The starting design was a 76-residue minibinder against an RNase H type-1 domain-containing protein from candidate division Zixibacteria.

Target sequence: MECFFGSYERDGLGVDSKKMLVCFSIPKAGIAFKAPFDGEKMHTEYASLLTLLEFIELNQKLFKGKDLKIFGDNMELVKQINITRTCRYEFSELLKKALDYKQKYNFSLGWIPSDRNPSTTQLFD

Starting binder: GIYYFKIRAPDANDPKKTKDYYLRLEINKDGSKVKLQQLTKKDMKKEPKEVKNPEVKEIAKQFIKLIKALDKIQNL

Every structure and effect on binding described here came from computation, not experiment.

The binder's first strand paired with a target strand, with Tyr4, Lys6 and Arg8 making backbone hydrogen bonds to target Lys34, Ala32 and Gly30. Its helix laid Phe63, Leu66, Ile67, Leu70 and Ile73 across a largely hydrophobic target surface that included Phe33, Phe37, Leu50 and Phe55. Binder Tyr22 and Met44 met the target's C-terminal tail. Each mutant below altered the current lead, meaning the best binder so far.

## Mutant 1: Phe63→Lys

Helix residue Phe63 rested against target Phe33 and Phe55. With Phe63→Lys, the binder was predicted to fall far short of the starting design. Lysine only grazed target Phe55, and two contacts with the target's tail disappeared. A charged side chain probably suited this aromatic patch poorly.

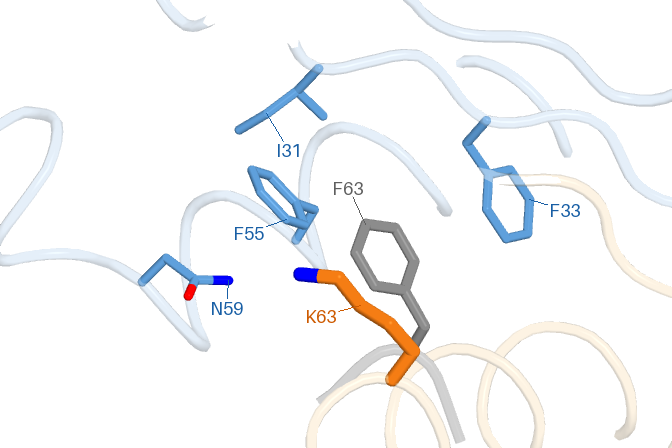
Phe63→Lys, with the old side chain in gray, the new one in orange, and target Ile31, Phe33, Phe55 and Asn59 in blue. These views use one predicted model apiece and draw its polar contacts as dashes; the text counts only contacts that most of the models share.

## Mutant 2: Leu23→Phe

On the binder's second strand, Leu23 only brushed target Phe124. The computed verdict on Leu23→Phe was a large loss. The ring added no contact, and binder Lys6 left target Leu123. These small changes explained little, though the extra bulk may have disturbed the binder's own packing.

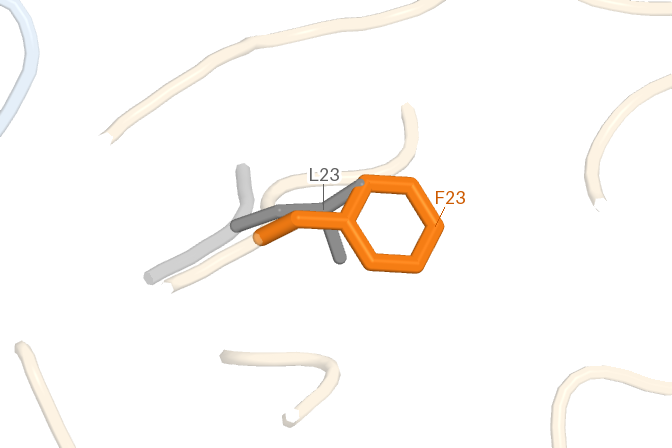
Leu23→Phe, with no target residue near enough to draw.

## Mutant 3: Arg8→His + Ala69→Met

Strand residue Arg8 hydrogen-bonded to the backbone of target Lys28 and Gly30, while helix residue Ala69 touched target Glu54. The pair's predicted effect on binding was negative. His8 kept only the bond to target Gly30, and Met69 added target Leu50. The lost bond may have outweighed the new packing, but neither mutation was tested alone.

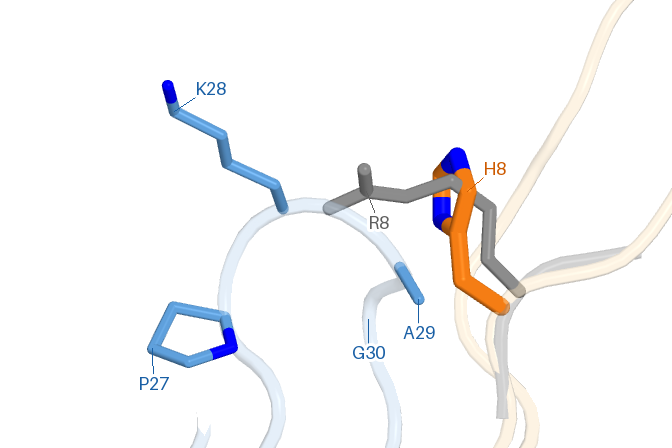
Arg8→His beside target Pro27, Lys28, Ala29 and Gly30.

## Mutant 4: Glu55→Leu + Leu70→Ile

In the binder's helix, Glu55 had no steady target contact and Leu70 touched target Phe37. With both mutations included, the binder was expected to underperform the current lead. Ile70 added target Phe33 and Thr51, while binder Ala69 lost target Glu54. Either isoleucine's poorer fit to helices or the loss of a charge could have been responsible.

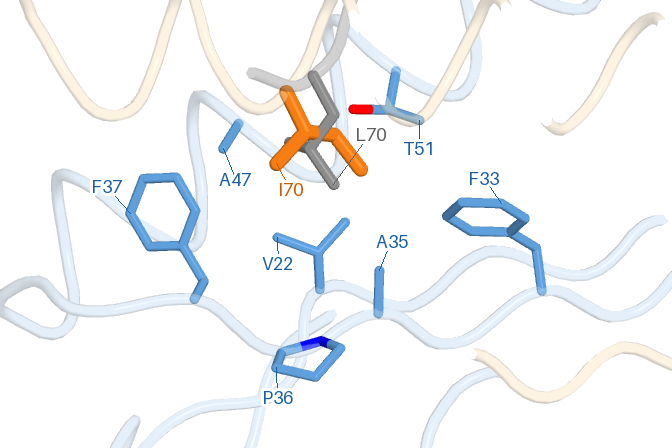
Leu70→Ile among target residues including Phe33, Phe37 and Thr51.

## Mutant 5: Ile67→Leu

Helix residue Ile67 leaned on target Phe33. Ile67→Leu came out as a predicted loss. Leucine touched the same ring, so the contacts offered no explanation, although side-chain shape may have mattered.

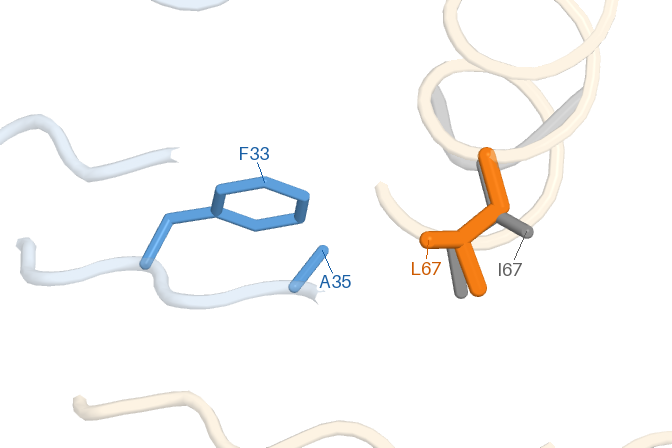
Ile67→Leu next to target Phe33 and Ala35.

## Mutant 6: Leu23→Arg

This mutant returned to Leu23 and its glancing contact with target Phe124. The modelled effect of Leu23→Arg was strongly negative. Arginine found no steady partner, and binder Lys6 again left target Leu123. Since both an aromatic and a charged replacement fared badly, leucine probably supported the binder's fold.

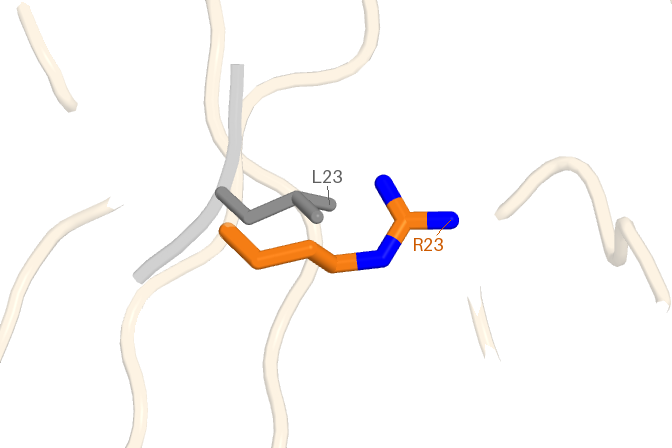
Leu23→Arg, with no target residue in drawing range.

## Mutant 7: Leu66→Gly

Helix residue Leu66 nestled among target Phe24, Phe33, Thr51, Glu54 and Phe55. Carrying Leu66→Gly, the binder was predicted to trail the current lead badly. Glycine merely skimmed target Glu54 and Leu58, probably leaving a cavity and loosening the helix. New contacts elsewhere, including a salt bridge from binder Lys41 to target Asp125, did not compensate.

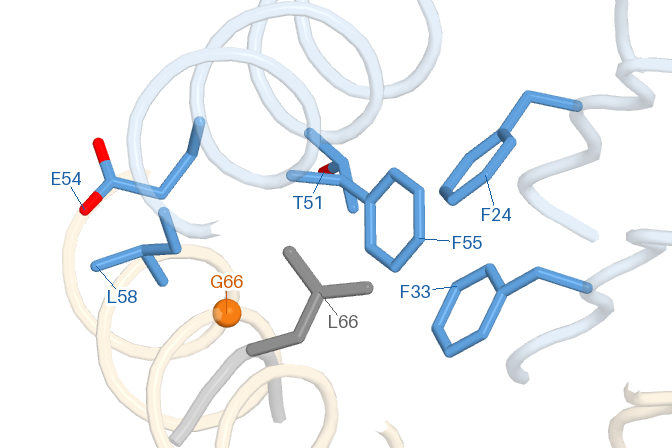
Leu66→Gly amid target Phe24, Phe33, Thr51, Glu54, Phe55 and Leu58.

## Mutant 8: Phe5→Leu + Lys6→Arg

On the first strand, Phe5 touched target Phe33, and Lys6 touched target Ala32 and Leu123. The computed verdict on the pair was a loss. Strand pairing survived and binder Ile7 gained target Ile31, but Arg6 lost target Leu123. Leu5 still met target Phe33, perhaps less snugly than a ring, though the two effects could not be separated.

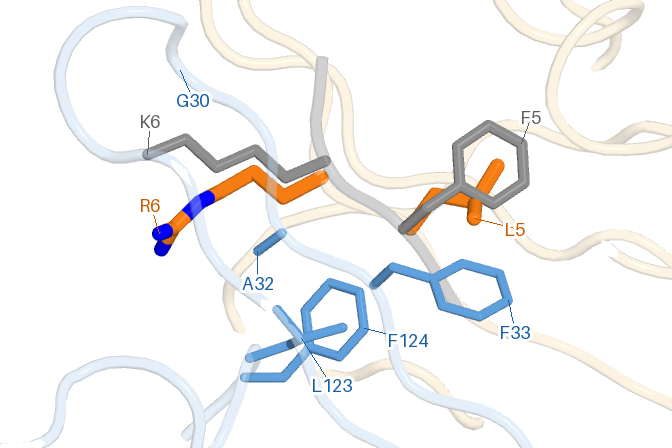
Phe5→Leu + Lys6→Arg with target Gly30, Ala32, Phe33, Leu123 and Phe124.

## Mutant 9: Tyr3→Lys

Strand residue Tyr3 lay against target Ala35 and Pro36. The predicted effect of Tyr3→Lys was negative. Lysine kept both contacts, but a flexible, charged chain probably covered these nonpolar residues less well than a flat ring.

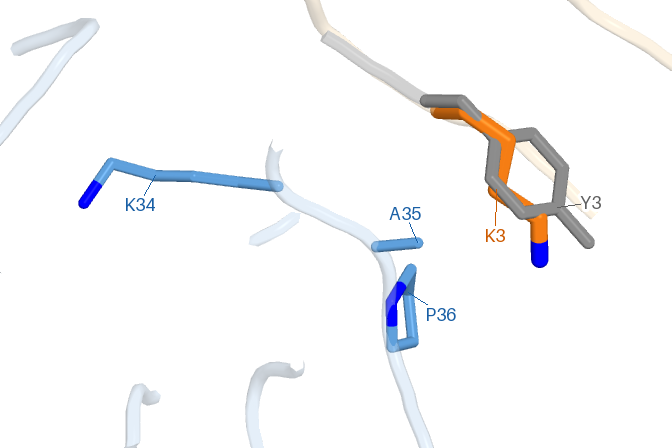
Tyr3→Lys beside target Lys34, Ala35 and Pro36.

## Mutant 10: Leu70→Met

Leu70 reached from the helix to target Phe37. With Leu70→Met included, the binder was predicted to outbind the starting design, and it became the current lead. Methionine traded that contact for target Val22, Phe33, Ala35 and Thr51, while binder Leu66 gained target Leu58. The unbranched chain probably slipped further into the hydrophobic pocket. Binder Lys6 lost target Leu123 here too, so that change alone was unlikely to explain earlier losses.

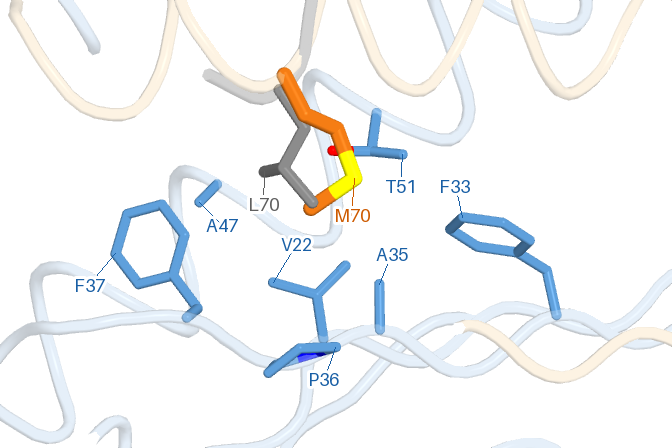
Leu70→Met among target residues including Val22, Phe33, Ala35, Phe37 and Thr51.

## Mutant 11: Ile7→Val + Ile59→Ser

Strand residue Ile7 grazed target Gly30, and helix residue Ile59 had no steady target contact. The computed verdict was a gain, and both mutations joined the current lead. Neither position changed its contacts, although binder Lys6 gained target Gly30. The strand may have settled differently, but neither mutation could be credited alone.

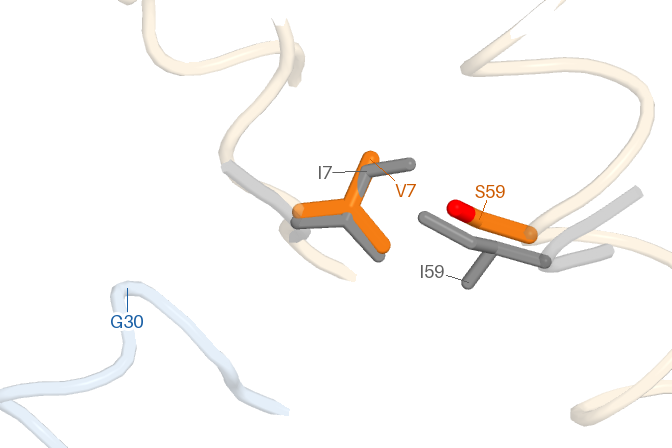
Ile7→Val + Ile59→Ser with target Gly30.

## Mutant 12: Asn53→His

Asn53 sat in a binder loop without a lasting target contact. The modelled effect of Asn53→His was negative. Histidine found no partner either, leaving the result unexplained.

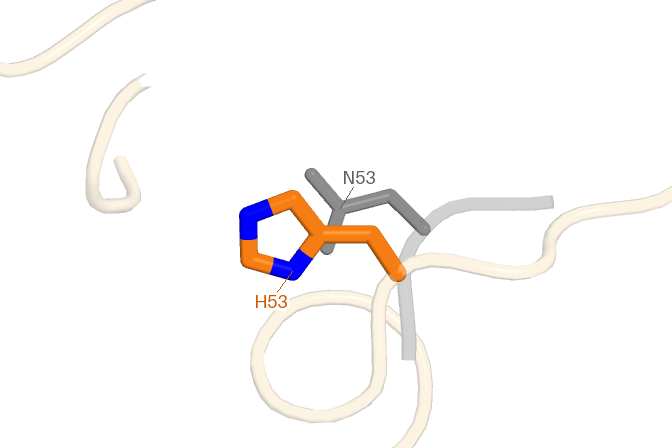
Asn53→His, with no target residue close enough to show.

## Mutant 13: Met70→Ile

Met70 occupied the pocket lined by target Val22, Phe33, Ala35 and Thr51. With Met70→Ile, the binder was expected to fall far behind the current lead. Isoleucine touched target Phe37 but lost Val22 and Ala35, and binder Leu66 lost target Phe33. Despite new contacts from binder Ile73 and Leu76, the shorter, branched chain apparently could not replace methionine's reach.

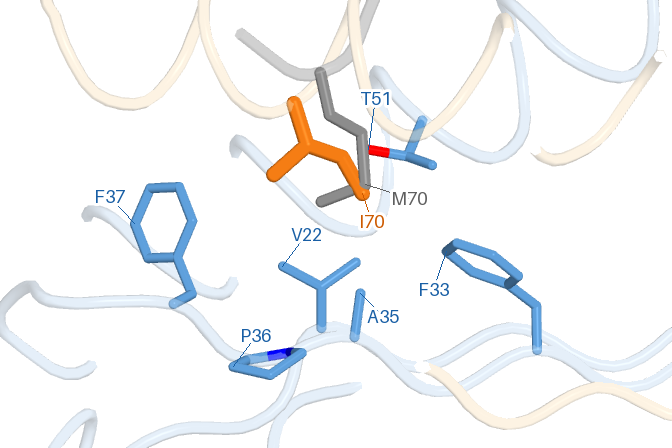
Met70→Ile with target Val22, Phe33, Ala35, Pro36, Phe37 and Thr51.

## Mutant 14: Lys6→Val + Leu76→Trp

Strand residue Lys6 touched target Gly30, Ala32 and Leu123, while the binder's terminal Leu76 touched target Leu94. The pair came out as a predicted loss. Trp76 added target Leu50, Glu93 and Lys97, whereas Val6 lost target Gly30. Either mutation could have carried the cost, and the wider footprint did not offset it.

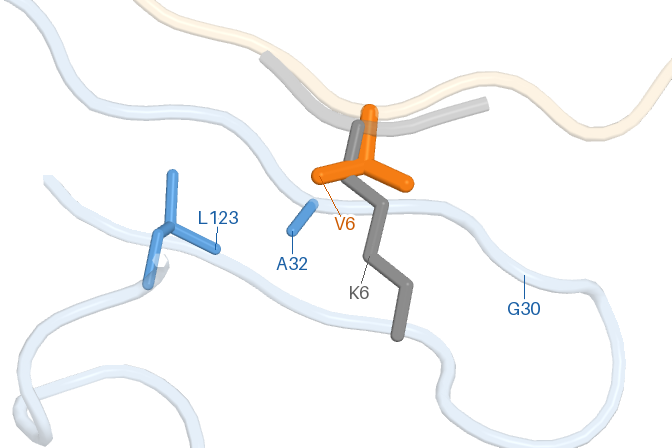
Lys6→Val beside target Gly30, Ala32 and Leu123.

## Mutant 15: Ile2→Val

At the start of the first strand, Ile2 lightly brushed target Val15, Asp16 and Pro36. The predicted effect of Ile2→Val was roughly neutral, and it was not kept. Valine still skimmed the latter two, suggesting that the missing methyl group contributed little.

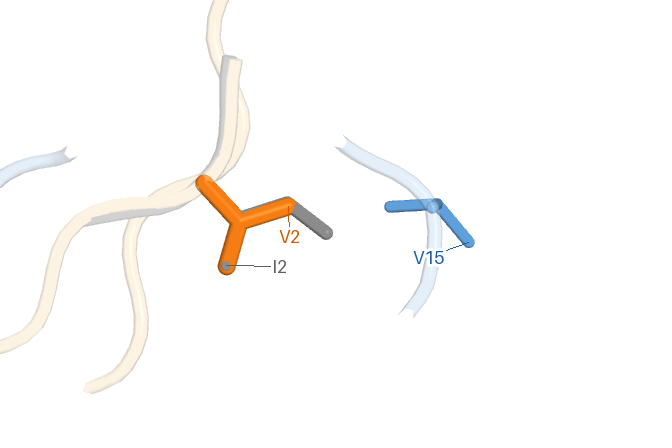
Ile2→Val near target Val15.

## Mutant 16: Lys46→Gly

Lys46, in a binder loop, had no steady target partner. With Lys46→Gly included, the binder was predicted to outbind the current lead, and the mutation was kept. Glycine made no steady contact itself, but binder Lys6, Asp43 and Met44 gained target Phe124, Leu123 and Leu21, respectively. Its backbone freedom probably let the loop settle against the target's tail.

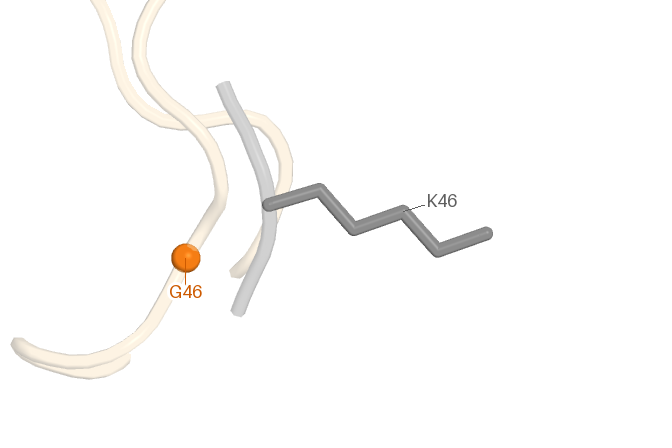
Lys46→Gly, with the old binder laid onto the new pose and no target residue near enough to draw.

## The final design and what the target favors

Mutant 16 was the best design, carrying Ile7→Val + Lys46→Gly + Ile59→Ser + Leu70→Met. It was predicted to bind far better than the start, with a confidently modelled interface.

Final binder: GIYYFKVRAPDANDPKKTKDYYLRLEINKDGSKVKLQQLTKKDMKGEPKEVKNPEVKESAKQFIKLIKAMDKIQNL

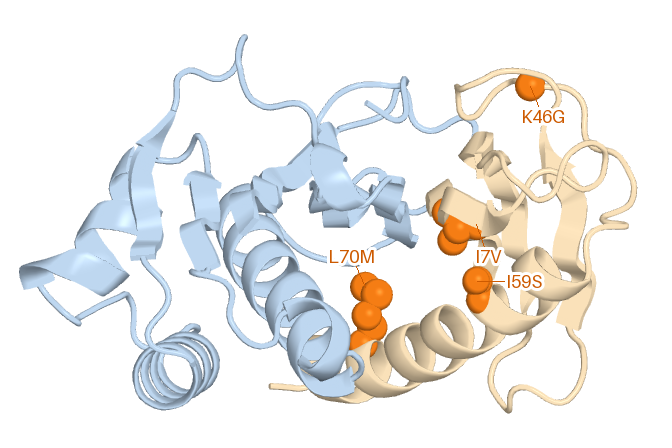
The final complex, with the target pale blue, the binder pale orange and side chains that differ from the start as orange spheres.

The predictions favored a binder that paired its first strand with target Gly30 to Lys34 and covered the surface around target Phe33 and Phe55 with hydrophobic side chains. On the binder's helix, that meant an aromatic ring at 63, leucine at 66, isoleucine at 67 and long, unbranched methionine at 70. On its strand, the predictions preferred a ring at 3, while support for Phe5, Lys6 and Arg8 came only from paired mutations.

Binder positions with little direct contact also mattered. The predictions favored leucine at 23, the smaller Val7 and Ser59 together, and glycine at 46, in the loop whose Lys42, Asp43 and Met44 engaged the target's tail. They disfavored lysine on the nonpolar patches, glycine at 66, isoleucine at 70 and larger residues at 23. Extra contacts alone were no guarantee of better predicted binding.